# Mutating an antibody Fv against a Vibrionaceae ABM domain protein

The starting design was an antibody Fv of 224 residues, and its target was an ABM domain-containing protein from Vibrionaceae. Nothing here was measured experimentally: all structures and binding effects are computational predictions.

Target sequence: MLSVVAFITPKSEFYAECKQKAEGILTATRGEAGCLRFELYENKAKDQLILVENWVDQAALDEHYSQPYITPIFEFYKTALTQEPQIHKMINVEG

Starting design: VH: QVQLQESGPGLVKPSETLSLTCTVSGSSLSRYLMHWVRQPPGKGLEGLGVIGLLGSTAYNSALMSRVTISKDNSKSQVSLKMSSLTAADTAVYYCARIDTKTLKEVWGQGTTVTVSS VL: DIQMTQSPSSLSASLGDRVTISCSASQGIHGFVNWYQQKPDGTVKLLIYYATKLQSGVPSRFSGSGSGTDYTLTISSLQPEDIATYYCQQFLLAPYTFGGGTKLEIK

Backbone model:
Amino acid sequence: MLSVVAFITPKSEFYAECKQKAEGILTATRGEAGCLRFELYENKAKDQLILVENWVDQAALDEHYSQPYITPIFEFYKTALTQEPQIHKMINVEG
Amino acid sequence: QVQLQESGPGLVKPSETLSLTCTVSGSSLSRYLMHWVRQPPGKGLEGLGVIGLLGSTAYNSALMSRVTISKDNSKSQVSLKMSSLTAADTAVYYCARIDTKTLKEVWGQGTTVTVSS
Amino acid sequence: DIQMTQSPSSLSASLGDRVTISCSASQGIHGFVNWYQQKPDGTVKLLIYYATKLQSGVPSRFSGSGSGTDYTLTISSLQPEDIATYYCQQFLLAPYTFGGGTKLEIK
Repeated sequence: MLSVVAFITPKSEFYAECKQKAEGILTATRGEAGCLRFELYENKAKDQLILVENWVDQAALDEHYSQPYITPIFEFYKTALTQEPQIHKMINVEG
Repeated sequence: QVQLQESGPGLVKPSETLSLTCTVSGSSLSRYLMHWVRQPPGKGLEGLGVIGLLGSTAYNSALMSRVTISKDNSKSQVSLKMSSLTAADTAVYYCARIDTKTLKEVWGQGTTVTVSS
Repeated sequence: DIQMTQSPSSLSASLGDRVTISCSASQGIHGFVNWYQQKPDGTVKLLIYYATKLQSGVPSRFSGSGSGTDYTLTISSLQPEDIATYYCQQFLLAPYTFGGGTKLEIK
């Protein structure tokens, strides 16, 4: 299982549109066979979007990035974010 | 230049299995999503299903018990199998190649399949 | 599967007319819509992708618009070569589904 958290920091004038575009792919992404979790959050200040993801393996995540519905999102984000998305692959620290 | 050519039997009997092949020339399949679409006489386009770059599939829910899509990257071929044919499956069958990075598409010319006793 | 309802099913218009074709999805599709032209010989061509973007080589008289569940293809000034059947298609959720088509004829 692959665990991922992604931080997306839109420019203030593009926050609503960045959020709407991420919302637009939730159902399709959750329908991918290799997707175990895909949840969109925003922080309390509403200036950052956060995706919490679980995938069966790296191949499942690669298949996700190959979907045609991903292309318009990434093209928009190239100009709409203050920095590139911060994507972290994580290992569970059992408690 | 990229060309897609569908091939298979033109006439098949009811209850048999249809087997079609889409051969792609001028391009590999490994970086493209492939789509099978059909059109019954006098009717509209109907998507049958897709196969992704890494082999995942999604099928039309009305047909999913009868349809299988597979690909062979080494031969640049995509296959469609459809079981339990009826006269309602008579159609022109198209394959299409979708570039998921540019959203550009290339379609085959289509092949006519008639289901008749 | 997402249902795409297209209207009208057929349309007759004069050369130079502005033509509008509508497509409605059974759920919000966030602009993940293509428009296709099928010539009488059966040839299928992508015209508009992602609701509003014009495919290369497609005349500028074609345009797309819409949001949510409702999308529109417009031909600003009908030409003789535009005799065809037009289809919308959603590509948000596989399997990708088509509208029922609009057969366009010139009076």

Residues are numbered sequentially along each chain, not by an antibody numbering scheme.

The Fv sat on a largely helical surface. In the heavy chain, CDR-H2 met the target's Ala59 to Ser66, with Leu54 and Ser56 hydrogen-bonded to Glu63. CDR-H3 reached from the target's Tyr65 to Pro72. Light-chain Phe91 and Tyr96 lay against the target's Pro68, and Phe32 and Tyr50 against Pro72. Light-chain His30, Leu92 and Leu93 rested on the helix bearing Gly24 and Ala28.

Each mutant was compared with the parent, the best design up to that point, which was initially the starting design.

## Heavy-chain G52S/L103I, light-chain Y96D

This mutant was predicted to bind much more weakly. Heavy-chain Gly52 had only grazed the target's Glu63, while heavy-chain Leu103 and light-chain Tyr96 both lay against Pro68. Replacing an aromatic ring with a charge beside a nonpolar proline may have been costly. However, the mutant could not be placed reliably on the target, so its new contacts are unknown.

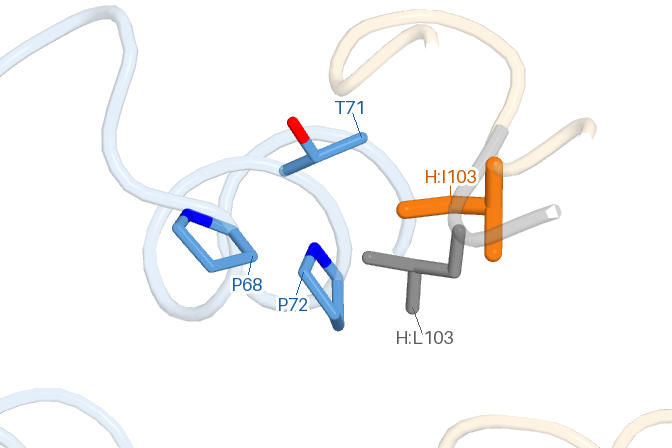
Heavy-chain L103I is shown near Pro68, Thr71 and Pro72, with the old side chain gray, the new one orange and target residues blue. Dashes in these pictures mark polar contacts in a single prediction; only those that persist from model to model count as bonds in the text.

## Heavy-chain L103P, light-chain F91I

Computed binding went down sharply with this pair, and the pose was uncertain. Both original side chains had covered the target's Pro68. Proline restricts the backbone and isoleucine lacks phenylalanine's flat face, so either could have spoiled that fit.

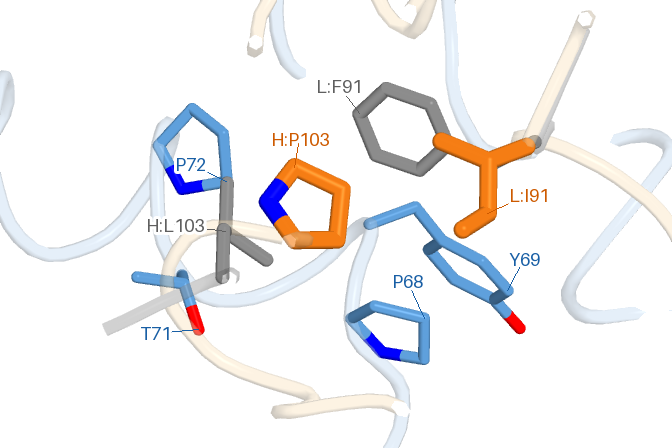
Heavy-chain L103P and light-chain F91I are overlaid on the parent's pose near the target's Pro68, Tyr69, Thr71 and Pro72.

## Heavy-chain L54A/T100N, light-chain L92F

Predicted affinity decreased greatly, with no dependable model of the complex. Heavy-chain Thr100 had packed along the target's Ser66 to Pro68 while hydrogen-bonding to the Ser66 backbone, a dual role that asparagine might not reproduce. Alanine also shortened heavy-chain Leu54, and phenylalanine added bulk to light-chain Leu92 beside the target's Ala28. Any of these could have contributed.

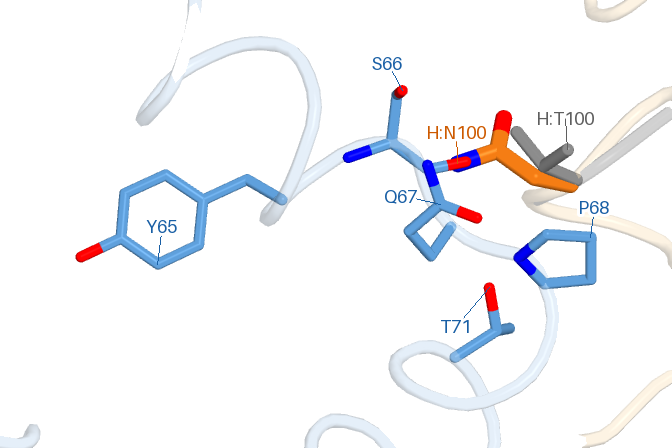
Heavy-chain T100N is shown with the target's Tyr65 to Pro68 and Thr71.

## Heavy-chain L53T, light-chain Q27S/H30L

Predicted binding was reduced, and the mutant's placement was unclear. Heavy-chain Leu53 had rested on the target's Ser66 and light-chain His30 on Gly24, whereas light-chain Gln27 had no lasting contact. The mutations made heavy-chain position 53 more polar and light-chain position 30 nonpolar, but their effects could not be separated.

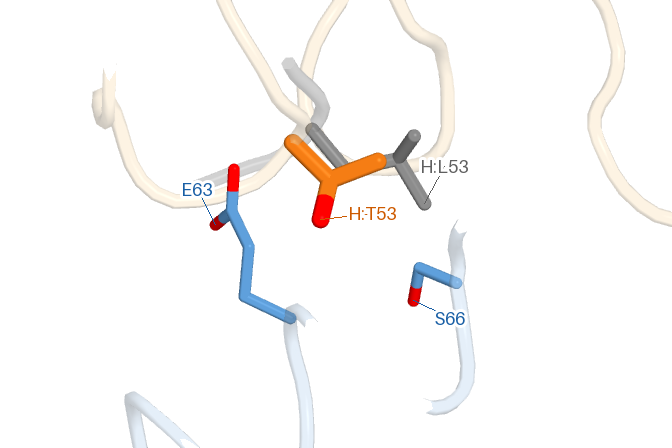
Heavy-chain L53T is shown beside the target's Glu63 and Ser66.

## Heavy-chain L54V

This mutation left predicted binding essentially unchanged, and the parent was retained. The shorter valine lost leucine's packing on the target's Ala59 and Asp62, but kept its packing and backbone hydrogen bond with Glu63. Heavy-chain Ser56 lost its bond to Glu63 as the Leu53 backbone gained one. The loop seemed to have traded contacts for little net effect.

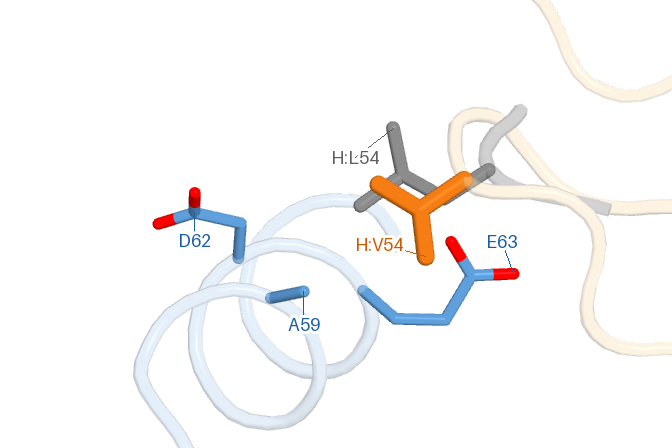
Heavy-chain L54V is shown with the target's Ala59, Asp62 and Glu63.

## Heavy-chain L54E/T100S

The double mutant was predicted to bind far more weakly, and its pose was unresolved. Glutamate put a negative charge where leucine had touched the target's acidic Asp62 and Glu63, making repulsion plausible. Serine kept threonine's hydroxyl but lacked the methyl group that may have helped it pack near Pro68.

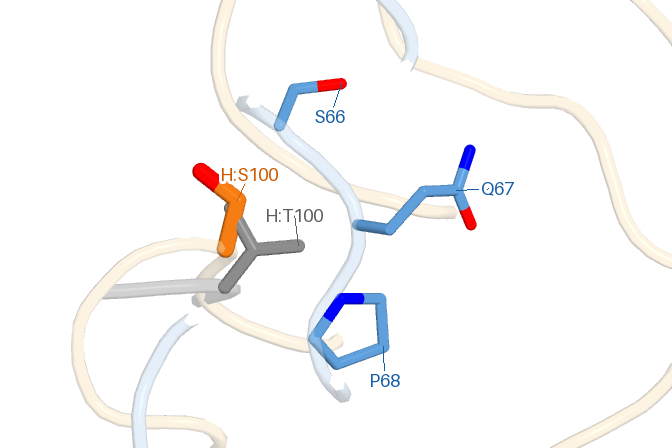
Heavy-chain T100S is overlaid on the parent's pose beside the target's Ser66, Gln67 and Pro68.

## Heavy-chain I98L

Computed binding went down with this single mutation. Ile98 had made no consistent target contact, and the mutant gave no trustworthy pose, so contacts do not explain the loss. Moving the side-chain branch might have altered how CDR-H3 was supported.

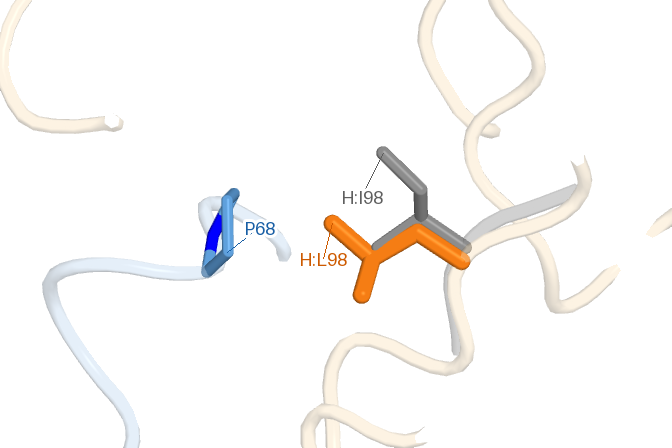
Heavy-chain I98L is shown near the target's Pro68.

## Light-chain L93I

Predicted affinity increased, and this mutant became the parent. Isoleucine packed against the target's Ala28, just as leucine had, so the contacts offer no clear explanation. Its branch lies nearer the backbone and may have suited the shallow surface over a small alanine.

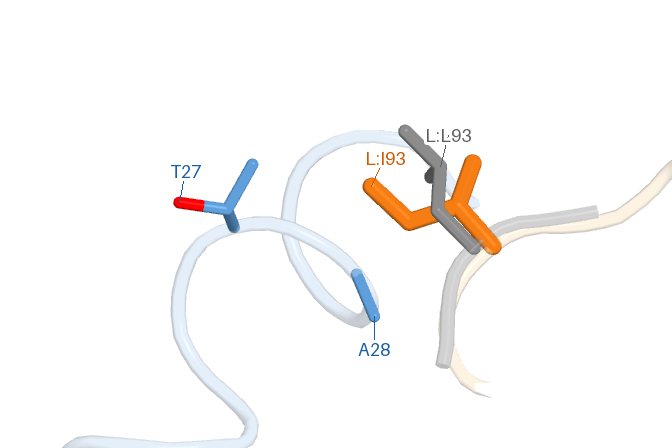
Light-chain L93I is shown against the target's Thr27 and Ala28.

## Heavy-chain L54V, light-chain Y50K/F91L

Predicted binding was greatly reduced, and no reliable pose emerged. Light-chain Tyr50 had lain on the target's Pro72 and hydrogen-bonded to Lys21, so lysine here risked placing two positive charges together. F91L removed a ring from Pro68. Because L54V alone had been neutral in the starting design, the light-chain mutations were the likelier cause.

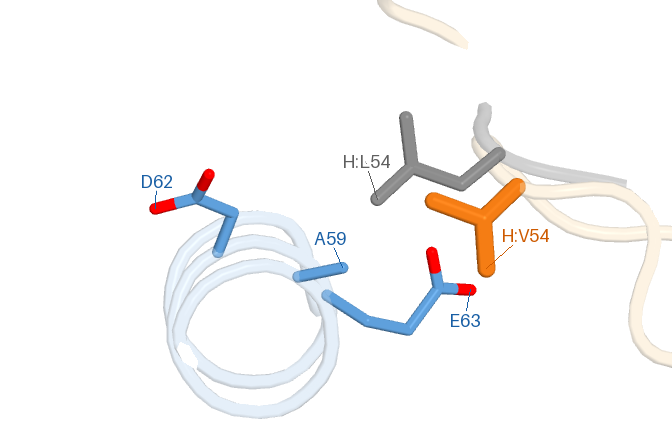
Heavy-chain L54V is overlaid on the parent's pose near the target's Ala59, Asp62 and Glu63.

## Heavy-chain L103V, light-chain F32M

This pair was predicted to bind much more weakly, with its position on the target in doubt. Heavy-chain Leu103 had touched Pro68, Thr71 and Pro72, and light-chain Phe32 had touched Ile25, Tyr69 and Pro72. A shorter valine and a flexible methionine may have covered this mostly nonpolar patch less well.

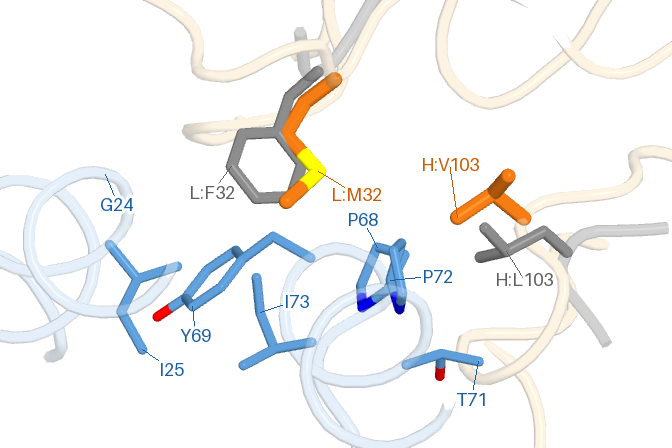
Light-chain F32M and heavy-chain L103V are overlaid on the parent's pose near target residues including Ile25, Pro68, Tyr69 and Pro72.

## Heavy-chain S56A, light-chain F32G

Computed binding went down steeply, and the complex could not be modelled with confidence. Alanine removed the hydroxyl that had bonded to the target's Glu63. Glycine removed the entire side chain lying against Ile25, Tyr69 and Pro72, probably leaving a gap, though neither mutation was tested alone.

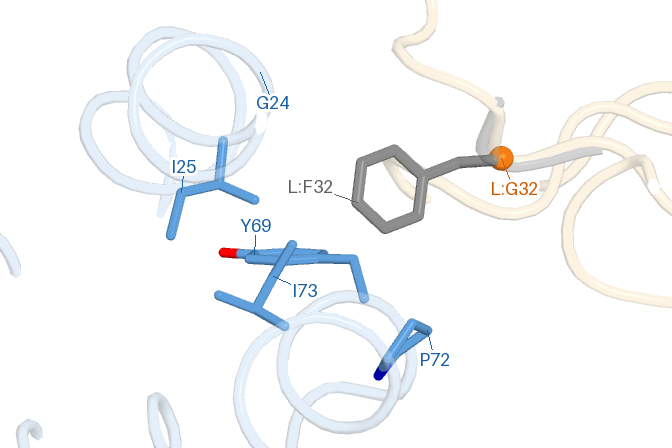
Light-chain F32G is overlaid on the parent's pose near target residues including Ile25, Tyr69 and Pro72.

## Heavy-chain S56A/I98L

Predicted affinity decreased by a wide margin, again without a secure pose. The mutant lacked the Ser56 hydroxyl that had reached the target's Glu63, and it carried I98L, which had been unfavorable by itself. The two effects may have compounded in this parent.

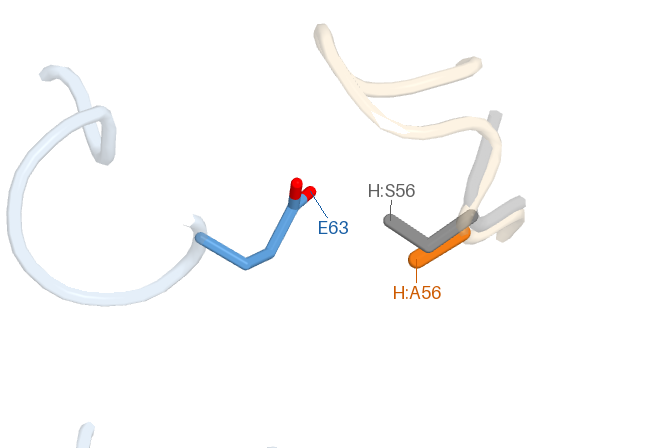
Heavy-chain S56A is shown beside the target's Glu63.

## Heavy-chain L103I, light-chain Y50N/L92Y

With these three mutations, predicted binding was severely reduced and the pose was ambiguous. Heavy-chain Leu103 and light-chain Tyr50 had shared the target's Pro72, and their replacements reshaped one side chain and removed the other's ring. Light-chain Leu92 had fitted against Ala28 and Tyr69, where tyrosine may have been too large.

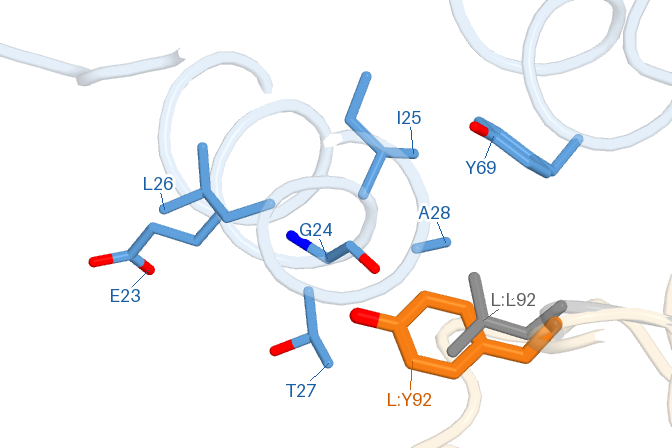
Light-chain L92Y is overlaid on the parent's pose near the target's Glu23 to Ala28 and Tyr69.

## Heavy-chain L53V/L54V/A58K

This mutant was predicted to bind more tightly and became the parent, with light-chain L93I retained. Heavy-chain Val53 still touched the target's Ser66, and its backbone now bonded to Glu63, as did that of Gly55. Val54 kept leucine's contacts and also reached Ala59. Lys58 hydrogen-bonded to the backbone of the target's Gly31, whereas alanine had made no stable contact. Heavy-chain Leu103 lost its contact with Thr71.

Backbone NH groups are good partners for a carboxylate, and lysine can reach a distant carbonyl. Either feature could have helped, but the gain belongs to the three mutations together.

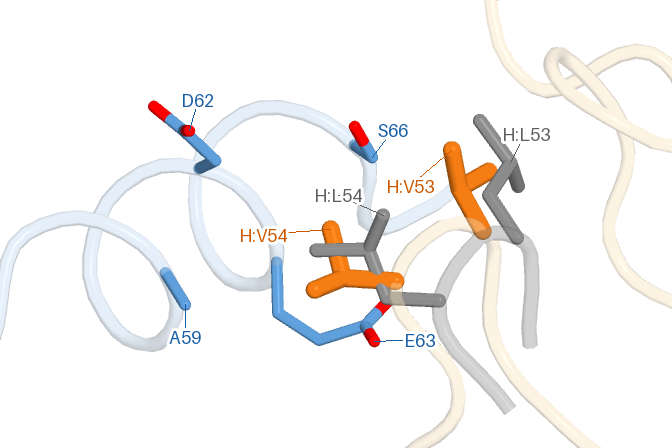
Heavy-chain L53V/L54V is shown with the target's Ala59, Asp62, Glu63 and Ser66.

## Heavy-chain I98L, light-chain H30E

Computed binding went up, and both mutations were carried into the new parent. Heavy-chain Leu98 packed on the target's Pro68, which isoleucine had not steadily reached. Light-chain Glu30 stayed against Gly24 and added a hydrogen bond to Gln20, whose amide is a natural donor for a carboxylate. Light-chain Ile93 also gained contact with Thr27.

In exchange, heavy-chain Lys101 lost its bond to the target's Tyr65 backbone, heavy-chain Leu103 left Pro72, and light-chain Phe32 left Ile25. Since I98L had appeared in unfavorable mutants twice, either its effect depended on context or H30E outweighed its cost.

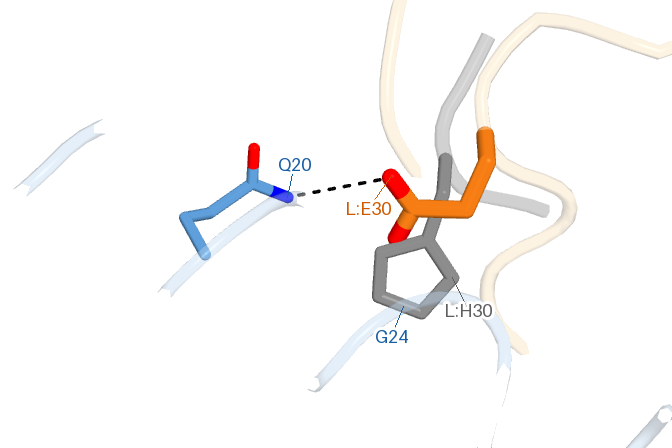
Light-chain H30E is shown with the target's Gln20 and Gly24.

## Heavy-chain S56A, light-chain V33L

Predicted binding was about the same, so neither mutation was kept. Heavy-chain Ala56 lost the side-chain hydrogen bond to the target's Glu63 but preserved the backbone bond and packing. Light-chain position 33 made no persistent target contact with either residue. The backbone bonds around Glu63 may have made the hydroxyl dispensable in this parent.

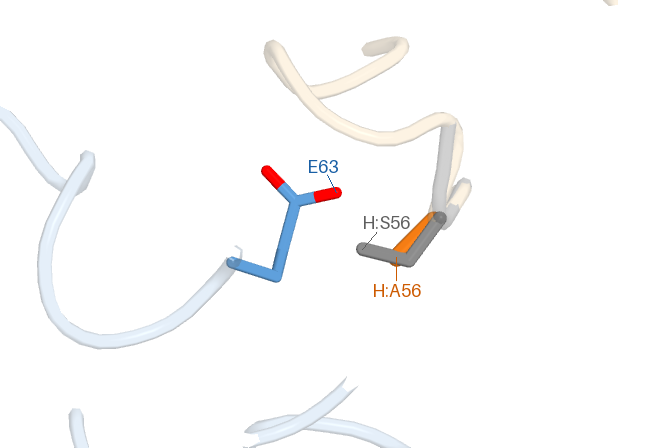
Heavy-chain S56A is shown next to the target's Glu63.

## The final design

The best design combined heavy-chain L53V/L54V/A58K/I98L with light-chain H30E/L93I. It was predicted to bind much more tightly than the starting design, and its interface was modelled with confidence.

Final design: VH: QVQLQESGPGLVKPSETLSLTCTVSGSSLSRYLMHWVRQPPGKGLEGLGVIGVVGSTKYNSALMSRVTISKDNSKSQVSLKMSSLTAADTAVYYCARLDTKTLKEVWGQGTTVTVSS VL: DIQMTQSPSSLSASLGDRVTISCSASQGIEGFVNWYQQKPDGTVKLLIYYATKLQSGVPSRFSGSGSGTDYTLTISSLQPEDIATYYCQQFLIAPYTFGGGTKLEIK

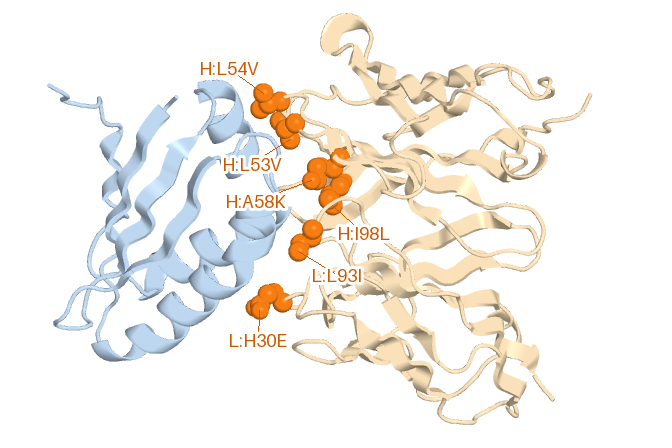
The whole final complex is shown with the target pale blue, the binder pale orange and side chains that differ from the start as orange spheres.

## What this target wants from a binder

The predictions favored nonpolar cover over the target's Pro68, Tyr69 and Pro72. This came from heavy-chain Leu98 and Leu103 and the rings of light-chain Phe32, Tyr50 and Phe91, with heavy-chain Thr100 adding both packing and hydrogen bonds. Leu98 was favorable only in the final combination.

At the target's Glu63, the models favored backbone hydrogen bonds from heavy-chain positions 53 to 56, with compact valines at 53 and 54. Around the edges, they favored medium-sized aliphatic residues at light-chain 92 and 93 over Ala28, and long polar side chains at heavy-chain 58 and light-chain 30, reaching Gly31 and Gln20.

The predictions argued against removing the aromatic rings over the prolines, replacing heavy-chain Thr100 or Leu103, enlarging light-chain Leu92, or placing like charges near the target's Glu63 or Lys21. These cautions are tentative, because each came from combined mutations whose poses were uncertain.